The target is a cyclophilin-like fold protein from Actinomycetes: MVDVTLEEDNPTTRDLLTRLPTTLRLEEFAGREKIGYPSPGLIVEGSPGSDPEDGDLIYFTPWGNIGFYYDASGIDYSEKTIHLGSYDATPDQLAAFDDTDVTIEVVP

The starting binder is a nanobody: QLQLVESGGGLVQAGGSLRLSCTASGSTFAMGWFRQGPGKEREFVAVITVSSGRTYYVDSVKGRFTISRDNAKNTLYLQMNSLKSEDTAVYYCAAEPDEKTREFYWGKGTRVTVSS

Structure prediction before any mutation:
């Protein structure tokens, strides 16, 4: 289980909230993040982009994946990277999740 | 600029099969397929991740479509089986060449028509 904090109030985070708790199959991407694909994809219209940081929870609009960044160094700002919030896991804990189901829930 | 060239589209009867190909002009980190049916918005079909080779499919094609990639040829495939009229669309190859820039590129598309 991974606890998340939704720090933004945008159309994408509102959509995600309606689905929680939810389970995603996480897999490693690029040595930088774990990603999972919500089904159906999240609403994106009206949500601003971001420049991700370590510990960020994001939604990358072209593929429709939620991402848990643990190494955002060198990643550029993108209008396609919607910031959702942050998550509570160490980089080592998150890096151990590969091809693993993870349940996401919001903590107060 | 990454260029993506699709091929393999055509006319096929419902229940038939077709294989699409897409060759990329440079390195890719993720590749996938989208489609746009008549009067509809472009929708996600499938993606394959470079590092793991893992795949994800939209529910409507699961069990019927298979995405794969030949890393040596930098070529993406979509094997489409048990085709339905609802699969009629222009199919677009898509790719993310670099994990840092988050750039996203589209091919010009290949038309698939499924007749009943």
């Amino acid at each position: 289980m991974v606890d998340v904090t939704l720090e933004e109030d945008n159309p994408t985070t509102r959509d995600l909230l309606t689905r929680l708790p939810t389970t995603l199959r996480l897999e490693e991407f690029a040595g930088r993040e774990k990603i999972g694909y919500p089904s159906p994809g999240l609403i994106v219209e009206g949500s601003p982009g971001s420049d991700p940081e370590d510990g960020d929870l994001i939604y990358f609009t072209p593929w429709g994946n939620i991402g848990f960044y643990y190494d955002a160094s060198g990643i550029d700002y993108s209008e396609k990277t919607i910031h959702l919030g942050s998550y509570d896991a160490t980089p080592d804990q998150l890096a151990a999740f590969d091809d693993t189901d993870v349940t996401i829930e919001v903590v107060p | 600029q990454l260029q993506l060239v699709e091929s393999g589209g055509g006319l096929v009867q419902a229940g038939g099969s077709l294989r699409l190909s897409c060759t990329a002009s440079g390195s890719t980190f993720a590749m996938g397929w989208f489609r746009q049916g008549p009067g509809k918005e472009r929708e996600f079909v499938a993606v394959i991740t470079v590092s793991s080779g893992r795949t994800y499919y939209v529910d409507s094609v699961k069990g019927r479509f298979t995405i794969s990639r030949d890393n040596a040829k930098n070529t993406l495939y979509l094997q489409m089986n048990s085709l339905k009229s609802e699969d009629t669309a222009v199919y677009y190859c898509a790719a993310e060449p670099d994990e840092k820039t988050r750039e996203f590129y589209w091919g010009k598309g290949t038309r698939v028509t499924v007749s009943s």

Residues are numbered sequentially along each chain, not by an antibody scheme. The structures and binding effects described here, however plausible, are computed rather than measured.

The site on the target has an aromatic patch of Phe29, Phe60 and Trp63, bordered by charged residues such as Glu27, Arg32 and Glu33. The starting binder gathers Ala30, Phe34, Val47 and Phe104 around the target's Trp63 and hydrogen bonds to it through Glu96.

What happens if we change the binder's Ala94 to Met? The design is predicted to bind more weakly. The alanine only grazes the target's Trp63, and with methionine the binder cannot be placed reliably, so there are no new contacts to explain the loss. The starting sequence remains the current lead.

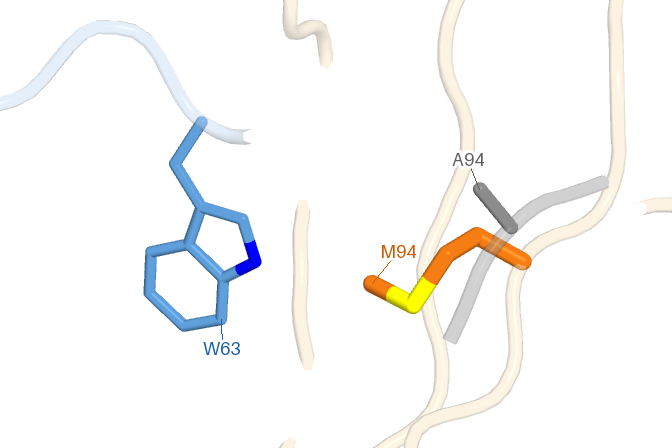
Ala94 to Met, with the old side chain in gray, the new one in orange and the target's Trp63 in blue. In every panel, a dashed line is a polar contact in that particular model; a bond that most other predictions lack is treated as absent in the text.

What about changing the binder's Lys100 to His? Predicted binding is about the same. Histidine removes a positive charge from beside the target's Arg32 and hydrogen bonds to the backbone of its Gly74, but the binder's Glu99 loses a salt bridge to that arginine. These effects may cancel, while the backbone hydrogen bond to the target's Asp76 survives. Lysine stays.

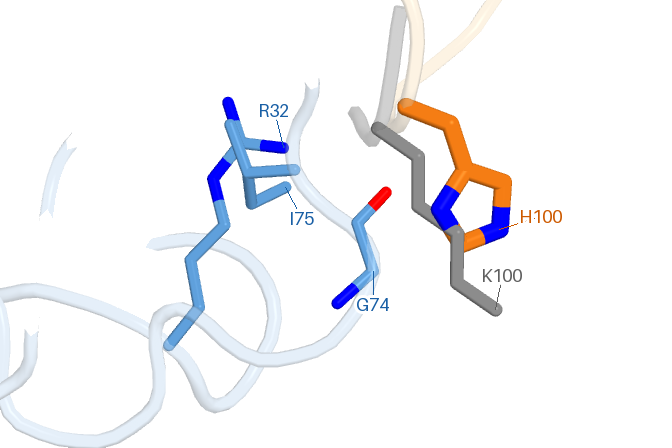
Lys100 to His, beside the target's Arg32, Gly74 and Ile75.

Suppose the binder's Ala30, Glu99 and Phe104 all change to Val? Together they are predicted to stabilize the complex. Val30 touches the target's Phe29 as well as Trp63. Val99 gives up the salt bridge to the target's Arg32, and Val104 keeps the target's Pro62 but lets go of its Trp63 and Lys80. Fuller cover of the aromatic patch by Val30 could outweigh those losses, though no single change can claim the credit. This design becomes the current lead.

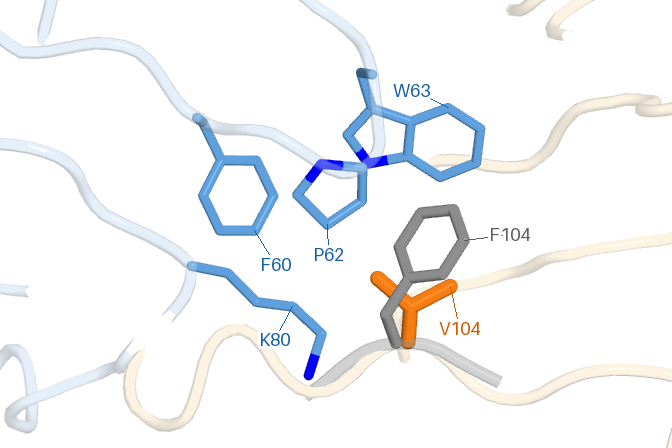
Phe104 to Val, with the target's Phe60, Pro62, Trp63 and Lys80.

How does changing the binder's new Val99 to Leu fare? It leaves predicted binding essentially unchanged. Valine just brushes the target's Ala30, Arg32 and Ile75, whereas the longer leucine reaches its Phe29. An added hydrophobic contact does not always bring a gain, and valine is retained.

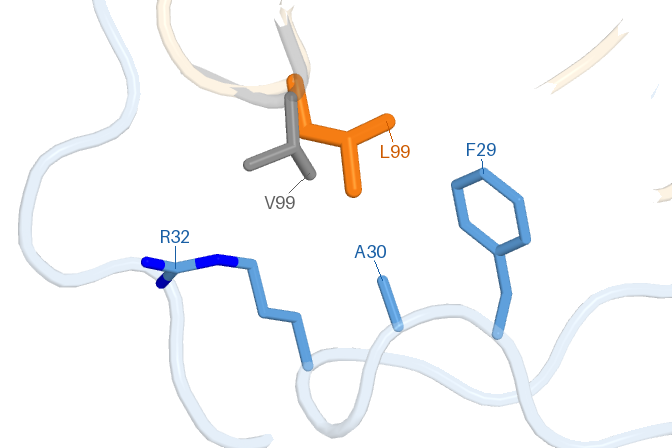
Val99 to Leu, near the target's Phe29, Ala30 and Arg32.

And if the binder's Lys100 changes to Tyr? The design is neither a better nor a poorer predicted binder. Tyrosine adds a hydrogen bond to the target's Arg32 and keeps the contacts with its Gly74 and Asp76, while the binder's Val30 slips off the target's Phe29. The bond to Asp76 joins two backbones, which may be why quite different side chains can serve here. The current lead stands.

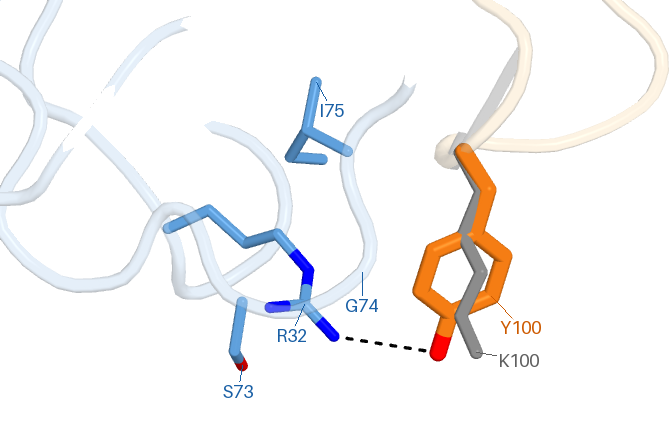
Lys100 to Tyr, with the target's Arg32, Ser73, Gly74 and Ile75.

What follows from changing the binder's Arg102 to Asn? This is predicted to destabilize the complex greatly. Arginine forms a salt bridge with the target's Glu33, lies against its Phe60 and hydrogen bonds to its Tyr69. The asparagine design yields no trustworthy arrangement, but a short, neutral side chain presumably cannot do all those jobs. Arginine stays.

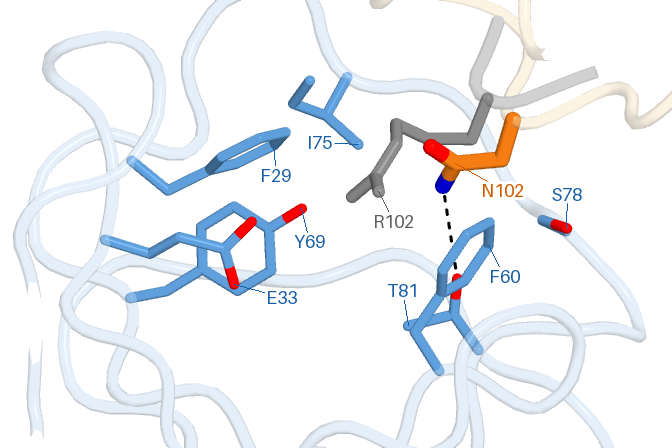
Arg102 to Asn, among target residues including Glu33, Phe60 and Tyr69.

What does changing the binder's Ala94 to Met do now, with the three valines in place? This time the design is predicted to bind more tightly, and it becomes the current lead. Both side chains rest against the target's Trp63. Elsewhere, the binder's Phe29, Phe44 and Tyr56 gain contacts with the target's Ala30, Tyr37 and Glu27, respectively, while the binder's Arg54 loses a salt bridge to that glutamate. Perhaps replacing the binder's bulky Phe104 leaves room for methionine near the tryptophan. Whatever the cause, one change can have opposite effects in different surroundings.

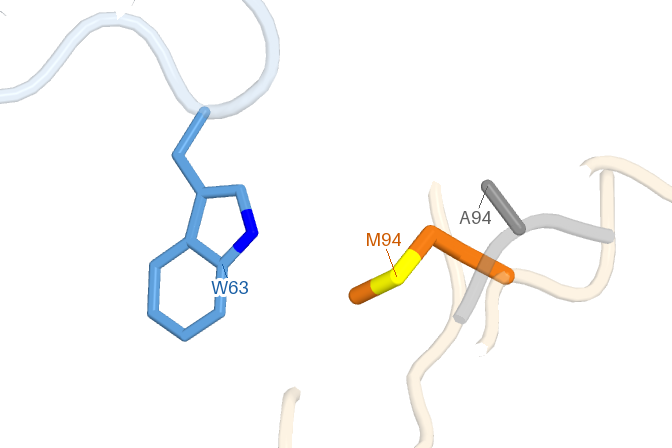
Ala94 to Met, next to the target's Trp63.

What if the binder's Arg102 changes to Tyr? The result is a far poorer predicted binder, and it is set aside. Arginine now lies against the target's Phe29 and Phe60 while pairing with its Glu33. A ring might seem to suit those aromatic neighbours, but no dependable complex emerges, possibly because tyrosine has no positive charge to offer the glutamate.

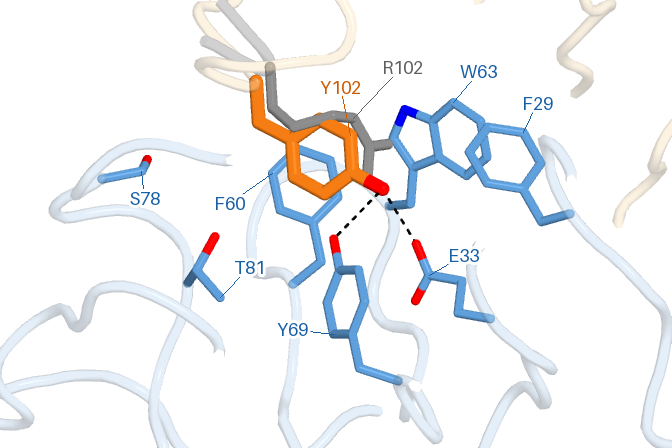
Arg102 to Tyr, with target residues including Phe29, Glu33, Phe60 and Trp63.

Where does changing the binder's Tyr56 to Met take us? It is predicted to stabilize the complex substantially. Tyrosine touches the target's Glu27 and Phe29 and hydrogen bonds to the backbone of its Glu28. Methionine gives up that bond, keeps the other contacts and adds the target's Ile35, suggesting that a flexible, nonpolar chain fits here better than a rigid ring. The binder's Lys62 also gains a salt bridge to the target's Glu27, and the binder's Trp106 meets the target's Pro62. This is now the current lead.

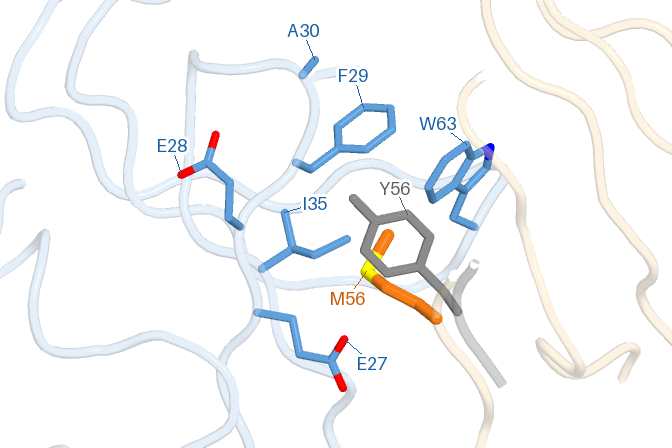
Tyr56 to Met, with target residues including Glu27, Glu28, Phe29 and Ile35.

What comes of changing the binder's Val30 to Ala, Met94 to Ala and Lys100 to Ser? The design is predicted to bind far more weakly. Position 30 loses the target's Phe29, position 94 scarcely reaches its Trp63, and serine keeps the backbone bond to its Asp76 but loses Gly74. The binder's Met56 also leaves the target's Phe29 and Ile35. Smaller side chains seem to loosen the whole fit, though we cannot divide the blame, and none is kept.

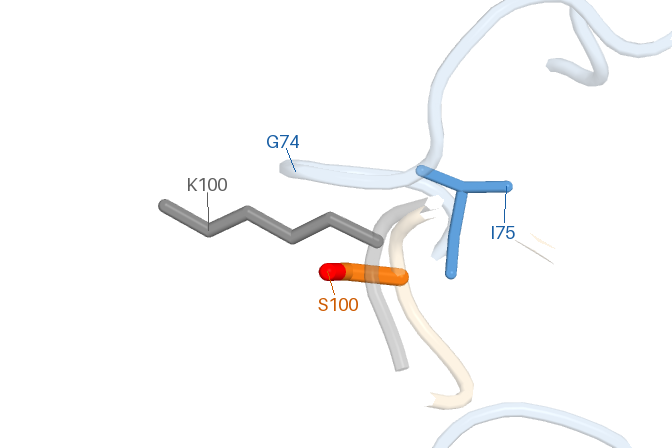
Lys100 to Ser, beside the target's Gly74 and Ile75.

With Met56 in the binder, how does changing its Arg102 to Tyr turn out? Again it is predicted to destabilize the complex severely, and it is dropped. Arginine's contacts with the target's Phe29, Phe60 and Glu33 give way to a complex too uncertain to interpret. The gain at position 56 apparently cannot make up for losing the arginine.

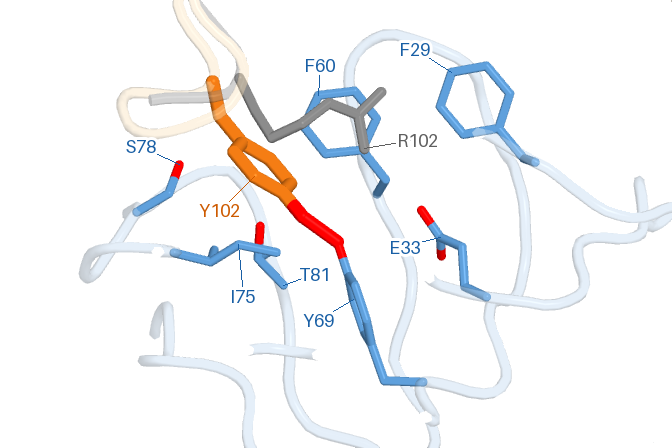
Arg102 to Tyr, among target residues including Glu33, Phe60, Tyr69 and Ile75.

What about reversing the charge, changing the binder's Arg102 to Glu? This is a much poorer predicted binder. Glutamate still touches the target's Phe60, and it forms a salt bridge with the target's Arg32 and hydrogen bonds with its Tyr69 and Thr81. Yet it loses the target's Phe29 and puts a negative charge beside Glu33, arginine's former partner. Trading attraction for repulsion probably costs more than the new bonds repay, and arginine remains.

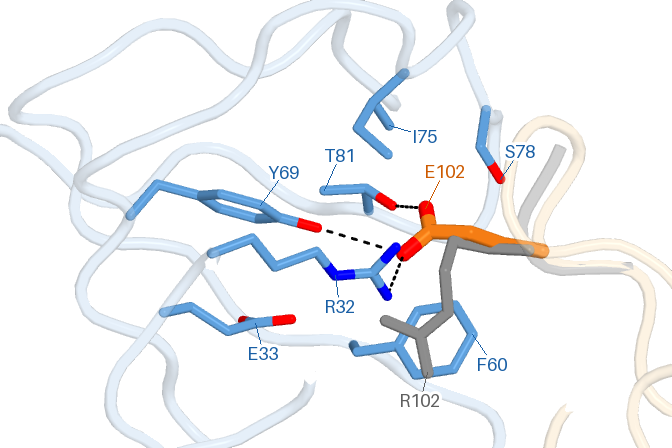
Arg102 to Glu, with target residues including Arg32, Glu33, Tyr69 and Thr81.

Suppose we change the binder's Glu96 to Tyr? The design is predicted to bind much more weakly and is not kept. Glutamate both touches the target's Trp63 and hydrogen bonds to it. Tyrosine spreads across the target's Phe29, Phe60 and Trp63 but lacks that bond, which suggests that a well-placed acceptor for the tryptophan matters more here than extra aromatic contact.

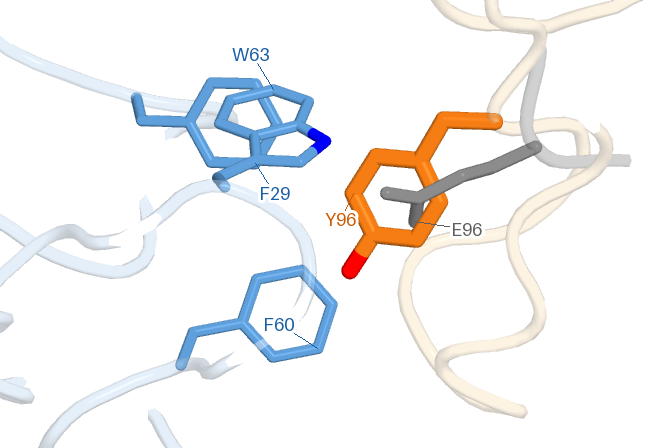
Glu96 to Tyr, with the target's Phe29, Phe60 and Trp63.

And changing the binder's Glu96 to Val? That too is predicted to destabilize the complex greatly. There is no reliable structure to inspect, but a valine side chain cannot hydrogen bond to the target's Trp63, so the result fits the same explanation. Glutamate stays.

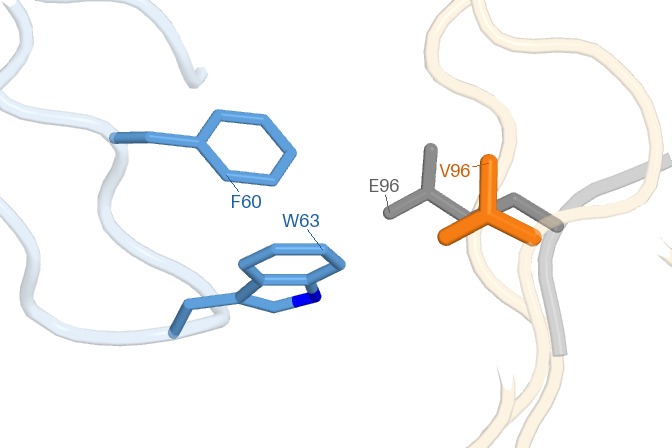
Glu96 to Val, near the target's Phe60 and Trp63.

What happens when the binder's Met56 changes to Asp, Thr101 to Gln and Arg102 to Leu? We get a far poorer predicted binder, with no credible placement on the target. Aspartate would bring a negative charge toward the target's Glu27, and leucine cannot pair with its Glu33. Either could be costly, whereas the threonine only skims the target's Asp76 and Ser78. The effects cannot be separated, and the current lead holds.

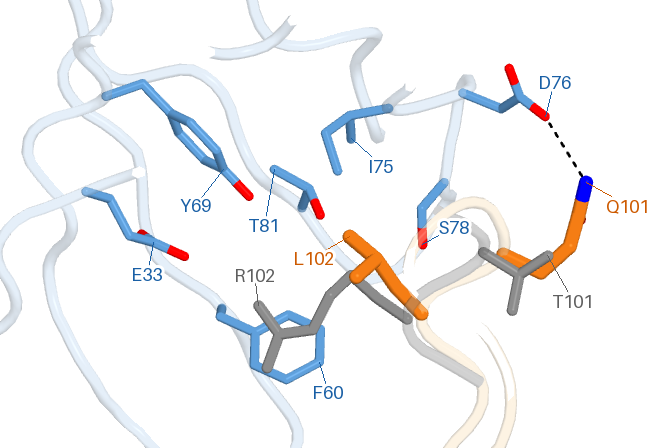
Arg102 to Leu and Thr101 to Gln, with target residues including Glu33, Phe60, Asp76 and Ser78.

How about changing the binder's Phe29 to Arg, Lys100 to Gly and Thr101 to Asn? The combination is predicted to bind far more weakly and is discarded. The binder's phenylalanine rests on the target's own Phe29 and Ala30, while arginine finds no lasting partner. Glycine keeps the backbone bond to the target's Asp76 but loses its Gly74, and asparagine, like threonine, hardly meets the target. Lost hydrophobic contact and a floppier loop are both possible causes.

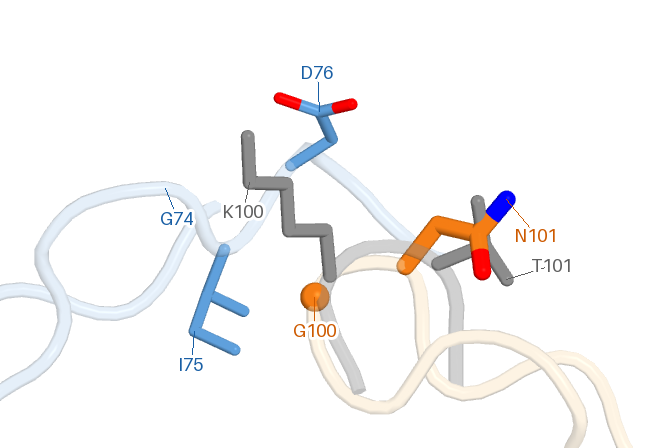
Lys100 to Gly and Thr101 to Asn, beside the target's Gly74, Ile75 and Asp76.

What does changing the binder's Met94 to Ile do? It is predicted to destabilize the complex sharply, so methionine stays. Both residues touch the target's Trp63, and that contact alone does not explain the difference. However, the binder's Met56 shifts from the target's Phe29 and Ile35 to its Tyr37. Isoleucine branches close to the backbone and may alter how the whole binder sits.

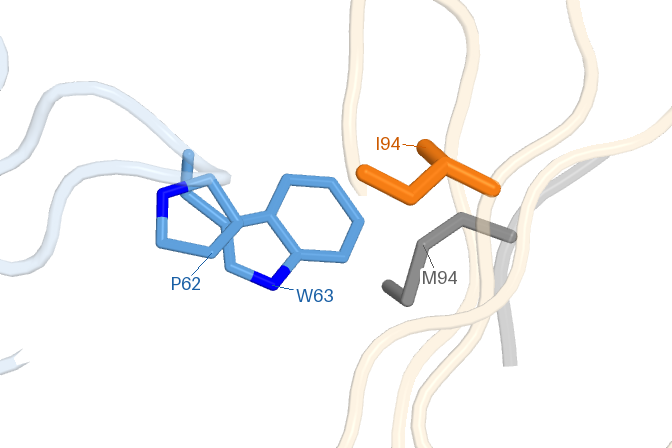
Met94 to Ile, next to the target's Pro62 and Trp63.

What if the binder's Val30 and Met94 both change to Ala, and Val99 to Leu? This design is a much poorer predicted binder. Leucine gains the target's Phe29 and Ala30, and position 94 still touches its Trp63, but position 30 loses Phe29 and only grazes the tryptophan. The binder's Met56 again leaves the target's Phe29 and Ile35. Since the leucine alone is neutral in an earlier design, the two alanines are the likelier cause. The current lead is unchanged.

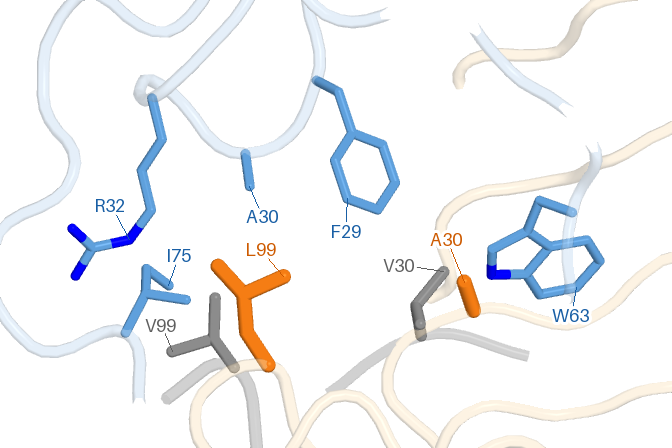
Val99 to Leu and Val30 to Ala, with target residues including Phe29, Ala30 and Trp63.

And what of changing the binder's Thr49 to Val, Met56 to Tyr and Met94 to Ala? The design is predicted to bind much more weakly and is not adopted. Valine sits more closely against the target's Phe29, and alanine still touches its Trp63. Tyrosine, however, meets the target's Tyr37 instead of its Glu27, Phe29 and Ile35, and the binder's Lys62 loses its salt bridge. Undoing both methionines plausibly explains the loss, leaving the valine's own effect unknown.

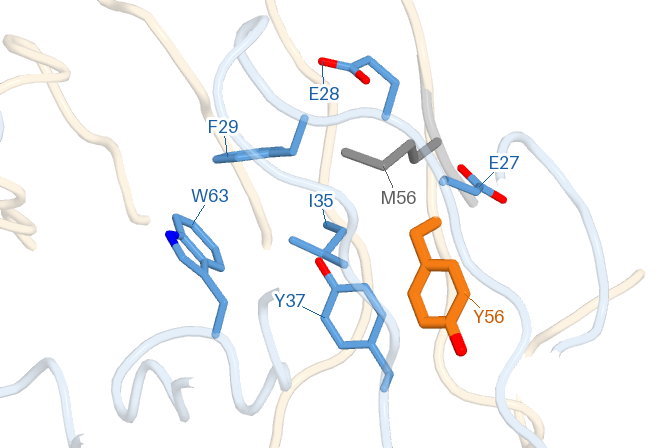
Met56 to Tyr, with target residues including Glu27, Phe29, Ile35 and Tyr37.

The best design overall, a far better predicted binder than the start and one with a confidently modelled interface, carries Ala30 to Val, Tyr56 to Met, Ala94 to Met, Glu99 to Val and Phe104 to Val: QLQLVESGGGLVQAGGSLRLSCTASGSTFVMGWFRQGPGKEREFVAVITVSSGRTMYVDSVKGRFTISRDNAKNTLYLQMNSLKSEDTAVYYCMAEPDVKTREVYWGKGTRVTVSS

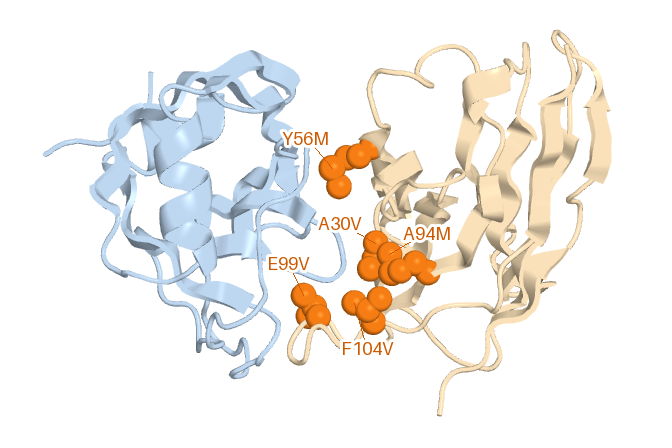
The whole final complex, with the target in pale blue, the binder in pale orange and the side chains that differ from the start as orange spheres.

So what does this target want from a binder? The predictions favor well-fitted nonpolar side chains over its aromatic patch: Met56 against the target's Phe29 and Ile35, and Met94 against its Trp63. Met94 helps only once the binder has valines at 30, 99 and 104, whose benefit is seen as a group. The predictions also favor two polar anchors on the binder, Glu96 as a hydrogen bond acceptor for the target's Trp63 and Arg102 as a long, positive partner for its Glu33. Binder positions 99 and 100 appear more forgiving, accepting leucine at the first and histidine or tyrosine at the second.

The same predictions argue against replacing either anchor, placing a negative charge beside the target's Glu33, putting isoleucine at binder position 94, or shrinking positions 30 and 94 together. At this site they favor the appropriate shape and charge over simply adding contacts.